Student: The target is a bacterial DUF4936 domain-containing protein: MPDSDTSLTSRGQKTAFIWYHADAQLIDVLQTWVGQMGQTLNIPSRLMVRSQPERTTFMEIYEASGSIGLEDILESIERNAAKQPWFAQLQSSRKAEIFVEVQAQATPSAS

The starting binder is a nanobody: QVQLQESGGGLVQAGGSLRLSCAASGNISSFPAVGWYRQAPGKEREFVAAIFRRGSTNYADSVKGRFTISRDNAKNTVYLQMNSLKPEDTAVYYCASDVGEYWGQGTQVTVSS

Co-folded model of the target and the binder:
């Protein structure tokens, strides 16, 4: 029988995704920004980029264990982002989404 | 302009306890996060603990179970209770707010073996 533990959200890796559009020339400064946030908040962080003919999309990724309030962490990041010199150069608002990784506790023995 | 002042550092024997205080000149509850960081000689400054506006906390693995961060909004102060101190905890401890926007001057903690 699979474990019926309802702690999926309490044990699962929580990941924050913050995405927006900006000129690709900002790659280096945004990478530095994301690294500084990760170090200061003591959480894993990385930056991804998607280049398209009409726009460049950045995605900041921050990971936290279930005991850490990722909503609180996002509040800290967004308050600090609004003070950054590159903030006015963004081509869209910053859009934040939180996901919980689905954890397989045990696979039932199907056969 | 927010100013942060650490206090409570000192010399203590291994296994002992200290409580650090971080008093703020501004409204400390207005910051999304307040944290403690430490820097030992010849090393980079490292995260120790943080407390967030909604009350959640985050600790470095090296201090979990030994250190407790707390906040008293009426006194406009954040505390770091340090128990079971080890020589490797020796460092200057800094209070910081708003993801490192404001820093205190630091307070020395020395743990003798």
């Amino acid at each position: 029988m699979p474990d019926s533990d309802t702690s999926l959200t309490s044990r699962g890796q929580k990941t924050a995704f913050i995405w927006y559009h900006a000129d690709a020339q900002l790659i280096d400064v945004l990478q530095t920004w994301v690294g500084q946030m990760g170090q200061t908040l003591n959480i894993p962080s990385r930056l991804m980029v998607r280049s398209q003919p009409e726009r460049t999309t950045f995605m900041e990724i921050y990971e936290a264990s279930g005991s850490i309030g990722l909503e609180d962490i996002l509040e800290s990041i967004e308050r600090n982002a609004a003070k950054q010199p590159w903030f006015a150069q963004l081509q869209s608002s910053r859009k934040a989404e939180i996901f919980v990784e689905v954890q397989a506790q045990a696979t039932p023995s199907a056969s | 302009q927010v100013q942060l002042q650490e206090s409570g550092g000192g010399l203590v024997q291994a296994g002992g306890s200290l409580r650090l205080s971080c008093a703020a000149s501004g409204n400390i509850s207005s910051f999304p996060a307040v944290g403690w960081y430490r820097q030992a000689p010849g090393k980079e400054r490292e995260f120790v603990a943080a407390i967030f506006r909604r009350g959640s906390t985050n600790y470095a693995d090296s201090v979990k179970g030994r250190f407790t961060i707390s906040r008293d909004n009426a006194k406009n102060t954040v505390y770091l209770q340090m128990n079971s101190l080890k020589p490797e905890d020796t460092a200057v401890y800094y209070c910081a707010s708003d993801v490192g926007e404001y820093w205190g001057q630091g307070t020395q903690v020395t743990v003798s073996s």

Where do they meet?

Tutor: The target site comprises helical residues within M37–L41 and E71–K83, plus loop residues N42, I43, I68 and G69. Numbering runs sequentially along each chain, without an antibody scheme. All structures and binding effects here are computed, and none is measured.

Student: The first step is V99L in the binder's CDR3, where valine rests against target M37, T40, L41 and S76. What happens?

Tutor: It is predicted to be neutral, so the starting design remains our baseline. Leucine keeps those contacts and reaches target N80, without evident benefit.

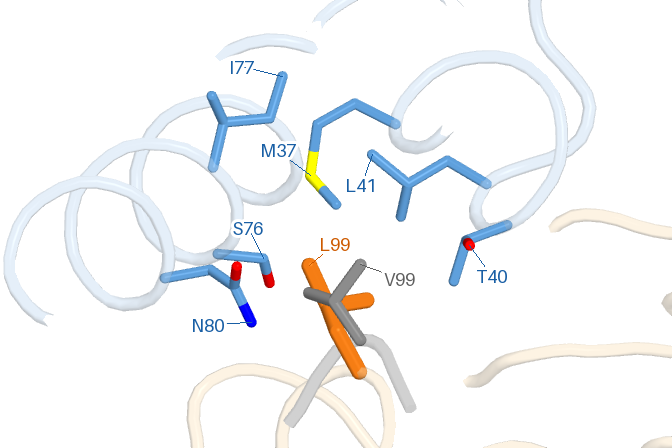
V99L, with the old side chain gray, the new one orange, and target M37, T40, L41, S76, I77 and N80 blue. Dashes in these pictures mark polar contacts in a single prediction; only those that persist from model to model count as bonds in the text.

Student: And D98Y? This CDR3 aspartate forms salt bridges with target R79 and K83, and a backbone hydrogen bond to N80.

Tutor: It underperforms in silico and is dropped. The variant cannot be placed reliably on the target, so contacts offer no explanation.

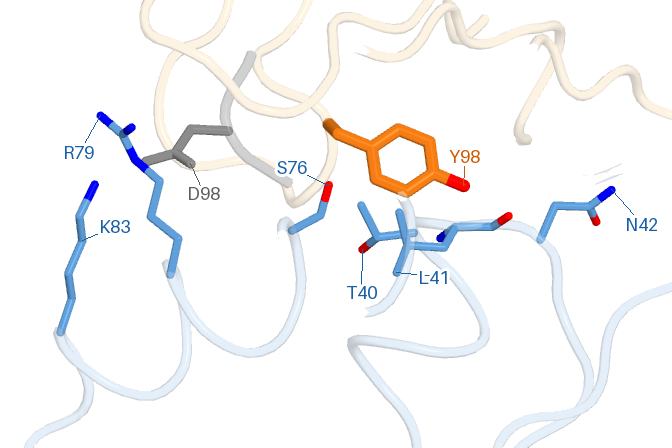
D98Y overlaid on the earlier pose, near target S76, R79 and K83.

Student: What about P32S in CDR1, where proline lies against target E75, S76 and R79?

Tutor: It outperforms the baseline in silico and replaces it. Serine touches target S76 and hydrogen-bonds to it, plausibly giving that hydroxyl a polar partner.

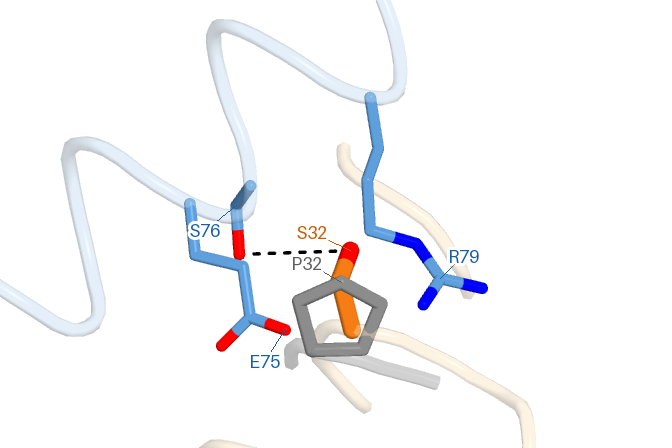
P32S beside target E75, S76 and R79.

Student: Next is A33D + V99L. In CDR1, alanine only grazes target S76; valine contacts the target's M37, T40, L41 and S76.

Tutor: The pair is predicted to be beneficial and becomes the baseline. Aspartate hydrogen-bonds to target S76, while leucine adds I77 and N80. The earlier neutral V99L points toward aspartate, but the substitutions may cooperate.

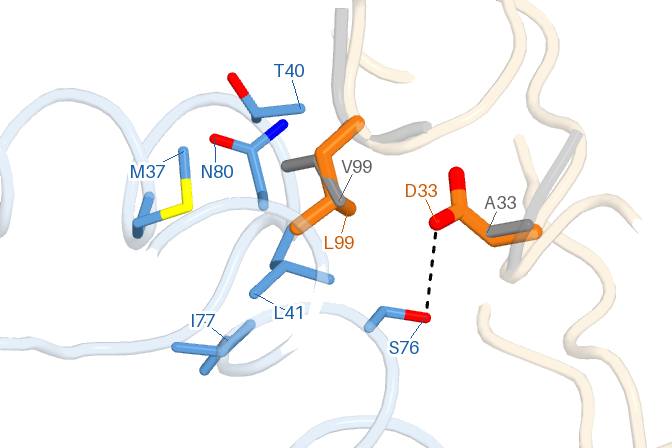
A33D + V99L among target M37, T40, L41, S76, I77 and N80.

Student: How does F52R fare? That CDR2 ring covers target L41, D72, I73 and S76.

Tutor: It is inferior by the score, so phenylalanine stays. Of those target contacts, arginine retains only D72. Its charged side chain probably suits the nonpolar L41 and I73 poorly.

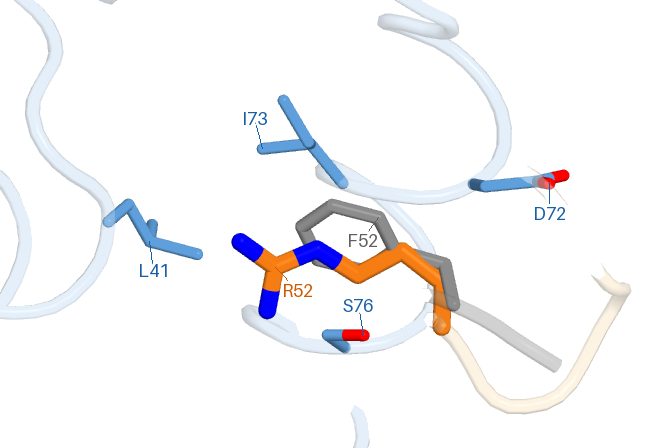
F52R with target L41, D72, I73 and S76.

Student: Consider D33N + N58F. Aspartate hydrogen-bonds to target S76; the CDR2 asparagine bonds to target L41's backbone and touches I68.

Tutor: Together they are predicted to be strongly deleterious and are discarded. Binder N33 still bonds to target S76, while phenylalanine meets target I43 and I68 but cannot make the backbone bond. Losing that bond or the aspartate's charge could be responsible.

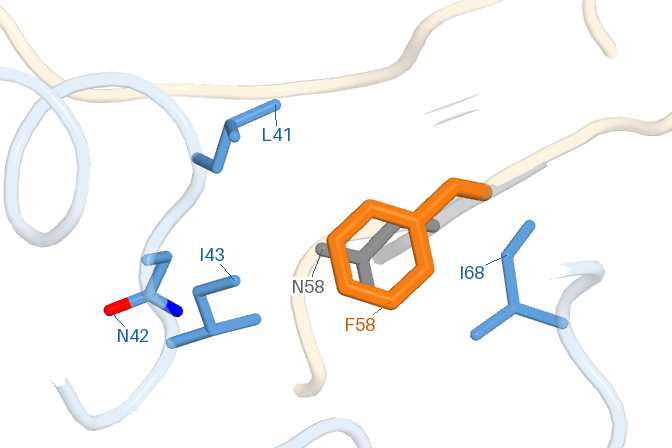
N58F near target L41, N42, I43 and I68.

Student: What of N58G + L99W? The same asparagine changes, along with the leucine nestled among target M37, T40, L41, S76, I77 and N80.

Tutor: This step underperforms badly in silico, and the baseline holds. Glycine loses the bond to target L41. Tryptophan gains a hydrogen bond to target S76 but loses I77, perhaps fitting awkwardly. Either substitution could carry the cost.

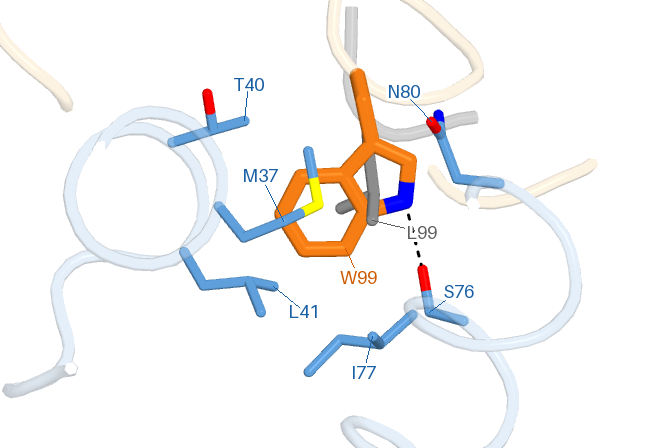
L99W amid target M37, T40, L41, S76, I77 and N80.

Student: And L99Q alone, in that same patch?

Tutor: It is far inferior by the score, so leucine remains. Glutamine hydrogen-bonds to target S76 and N80 but loses I77. The new bonds apparently cannot repay the cost of burying an amide beside target M37 and L41.

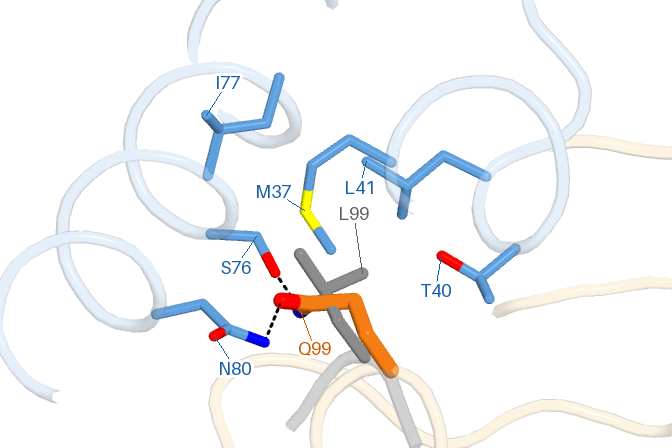
L99Q facing target M37, T40, L41, S76, I77 and N80.

Student: D33L replaces the aspartate bonded to target S76. What follows?

Tutor: The substitution is predicted to be deleterious and is left behind. Leucine only brushes target L41 and S76, and binder S32 loses its backbone bond to S76. This suggests position 33 needs a polar group.

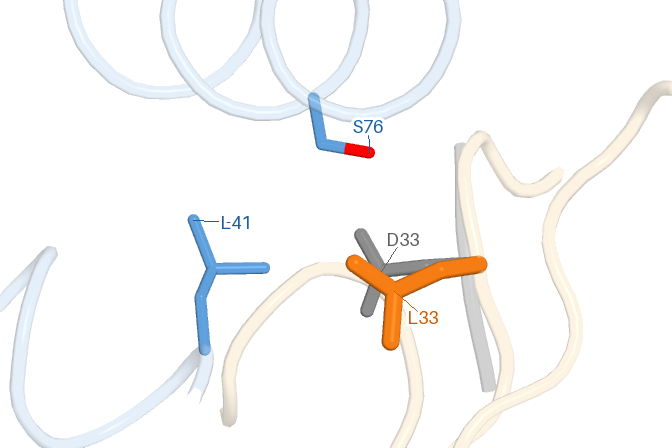
D33L beside target L41 and S76.

Student: How about R54K + D98G? The CDR2 arginine forms salt bridges with target D72 and E75; aspartate now has just its backbone bond to target N80.

Tutor: They are level by the score, and neither is adopted. Lysine touches both target acids and makes a backbone bond to D72, without the salt bridges. Glycine keeps the N80 bond, which needs no side chain. Binder D33 gains a salt bridge to target R79, possibly offsetting losses.

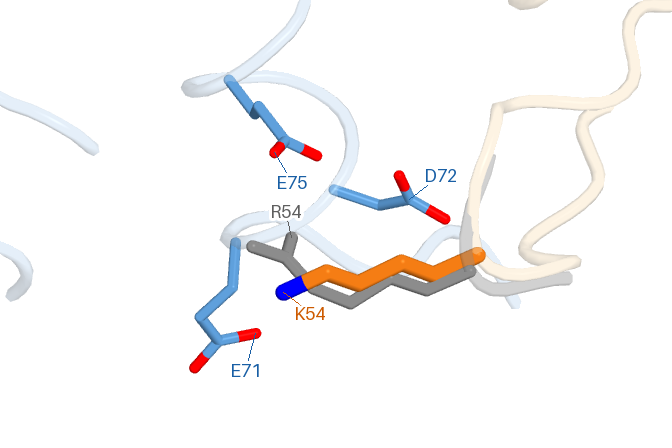
R54K near target E71, D72 and E75.

Student: Then comes S32I + G100P. Serine bonds to target S76 and touches R79; the CDR3 glycine skims target T40.

Tutor: This pair underperforms in silico and is set aside. Isoleucine finds no stable contact. Proline settles against target T40, while binder Y37 loses its packing there and binder L99 loses target I77. Either substitution might disturb the surrounding fit.

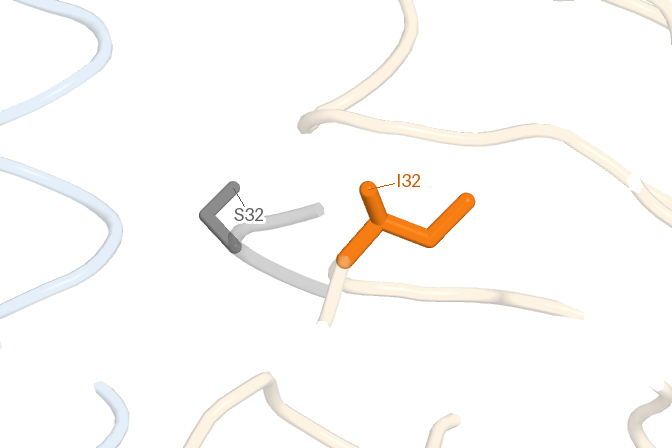
S32I, with the old binder overlaid on the new pose and no target residue close enough to draw.

Student: What does G55I do? This CDR2 glycine scarcely reaches target D72.

Tutor: It is predicted to be deleterious, so glycine stays. Isoleucine makes no lasting contact, and binder S56 loses its backbone bond to target D72. The loop may need a conformation that glycine adopts more easily.

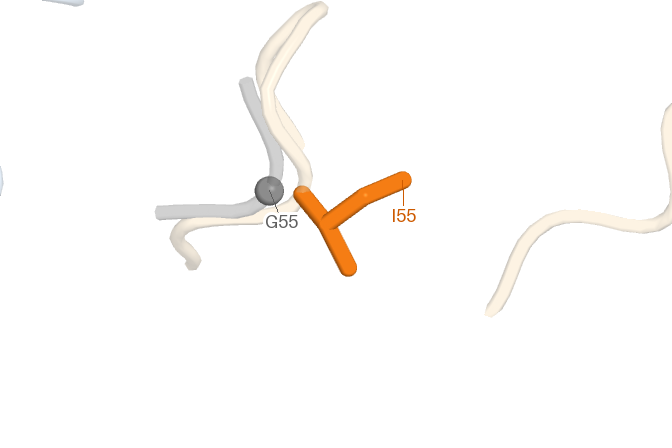
G55I, with no target residue near enough to show.

Student: S32P restores proline where serine bonds to target S76 and touches R79. How does it compare?

Tutor: It is superior by the score and becomes the baseline. Proline rests on target R79, and the backbones of binder R54 and G55 gain bonds to target D72. Context seems to matter: with binder D33 now partnering target S76, serine may be redundant and proline's rigidity more useful.

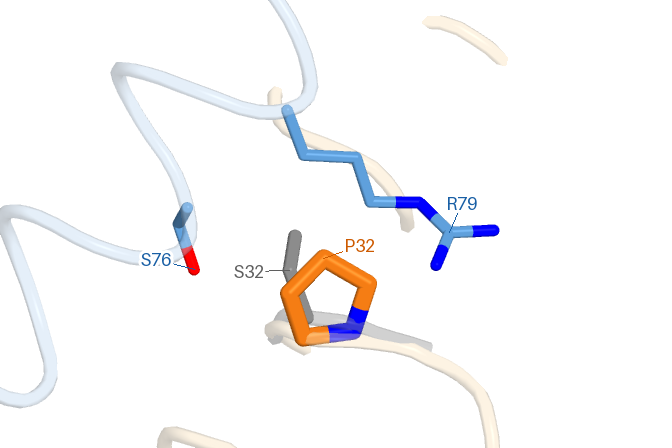
S32P beside target S76 and R79.

Student: What about R53S + L99T? The CDR2 arginine has a salt bridge to target E75 and a backbone bond to D72; leucine spans the target patch from M37 to N80.

Tutor: The combination underperforms severely in silico and is rejected. Serine hardly reaches target E75, and threonine retains only N80. Lost charge pairing and lost hydrophobic packing may both contribute.

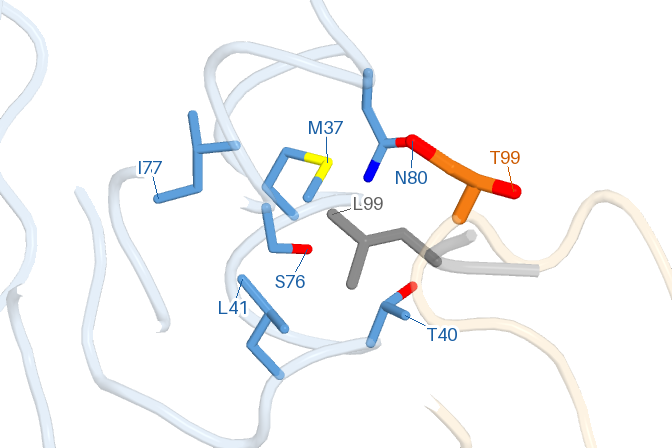
L99T with target M37, T40, L41, S76, I77 and N80.

Student: And D33T + F52H? Aspartate bonds to target S76, and phenylalanine covers target L41, D72, I73 and S76.

Tutor: By the score, this is far inferior, leaving the baseline intact. Threonine preserves the hydrogen bond, but histidine loses target L41 and S76. A smaller, more polar ring may cover them poorly, though removing the aspartate's charge could matter too.

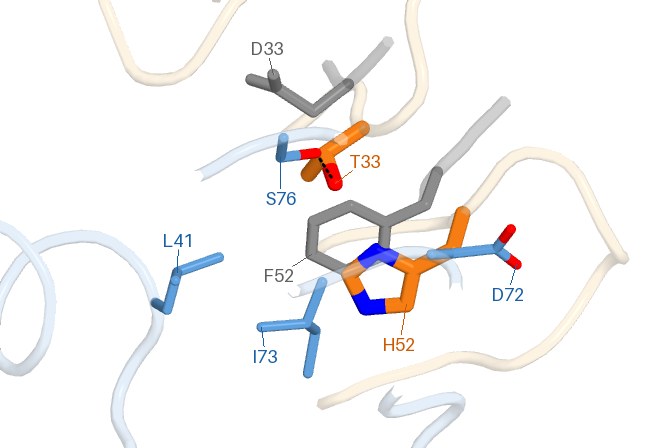
D33T + F52H near target L41, D72, I73 and S76.

Student: How does Y59N + D98Q do? The CDR2 tyrosine grazes target N42, while aspartate's backbone bonds to target N80.

Tutor: It is predicted to be deleterious and is not kept. Asparagine has no persistent contact; glutamine keeps the backbone bond and adds a hydrogen bond to target K83. Binder G55 and S56 lose backbone bonds to target D72, so the cost may be indirect.

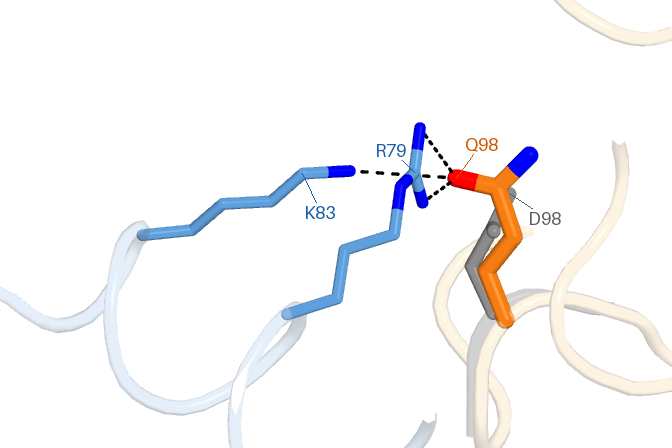
D98Q beside target R79 and K83.

Student: Take T57I + E101Y. The CDR2 threonine brushes target I68, and the CDR3 glutamate forms a salt bridge with target K83.

Tutor: The step is predicted to be neutral, so the baseline stands. Isoleucine makes no consistent contact, and tyrosine leans on target K83. Binder D98 takes up a salt bridge with that lysine, which may compensate.

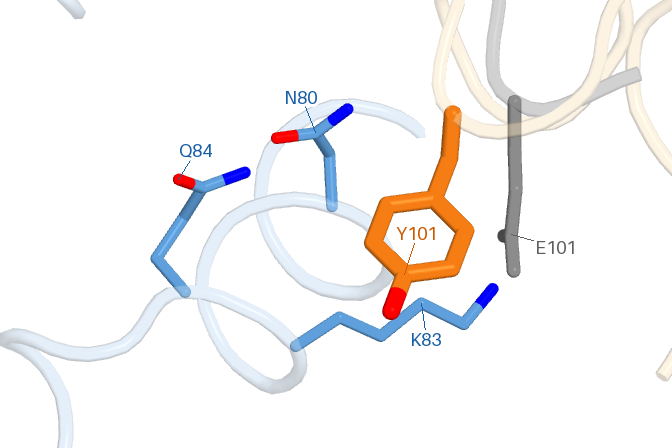
E101Y near target N80, K83 and Q84.

Student: What happens with R53Y, at the arginine that pairs with target E75 and bonds through its backbone to D72?

Tutor: It greatly underperforms in silico, so arginine stays. Tyrosine only skims target E75 and R79, and binder residues 53 to 55 lose their backbone bonds to target D72. The salt bridge probably helps hold this loop in place.

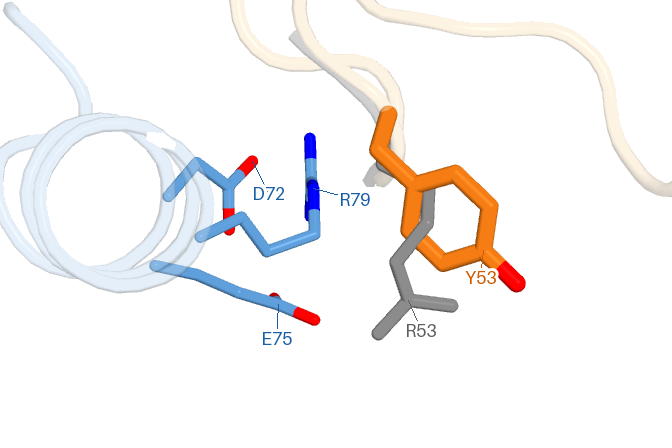
R53Y with target D72, E75 and R79.

Student: Which design is best overall?

Tutor: The one carrying A33D + V99L, with proline restored at 32. It is far superior to the start by the score, and its interface is predicted with confidence: QVQLQESGGGLVQAGGSLRLSCAASGNISSFPDVGWYRQAPGKEREFVAAIFRRGSTNYADSVKGRFTISRDNAKNTVYLQMNSLKPEDTAVYYCASDLGEYWGQGTQVTVSS

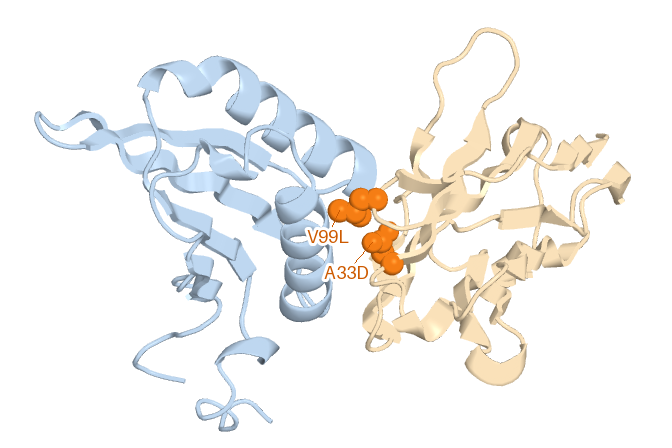
The final complex, with the target pale blue, the binder pale orange, and the A33D and V99L side chains as orange spheres.

Student: So what does this target want from a binder?

Tutor: The predictions favor a hydrophobic center, with binder L99 against target M37, L41 and I77, and binder F52 over target L41 and I73. Around it, they favor binder D33 bonding to target S76, with proline next door, and binder R53 pairing with target E75. Binder residues 53 to 56 hold target D72 through their backbones, with glycine preferred at 55. Binder Y37, F47 and N58 also meet target T40 to N42 in the model, though no step isolates their value.

Binder positions 54, 57 and 101 look more tolerant, judging from paired substitutions, and 98 appears to accept glycine better than larger residues. The predictions argue against polar replacements at 52 or 99, leucine at 33, bulk at 55 and losing arginine at 53. Extra hydrogen bonds are not expected to strengthen binding when they come at the expense of the hydrophobic center.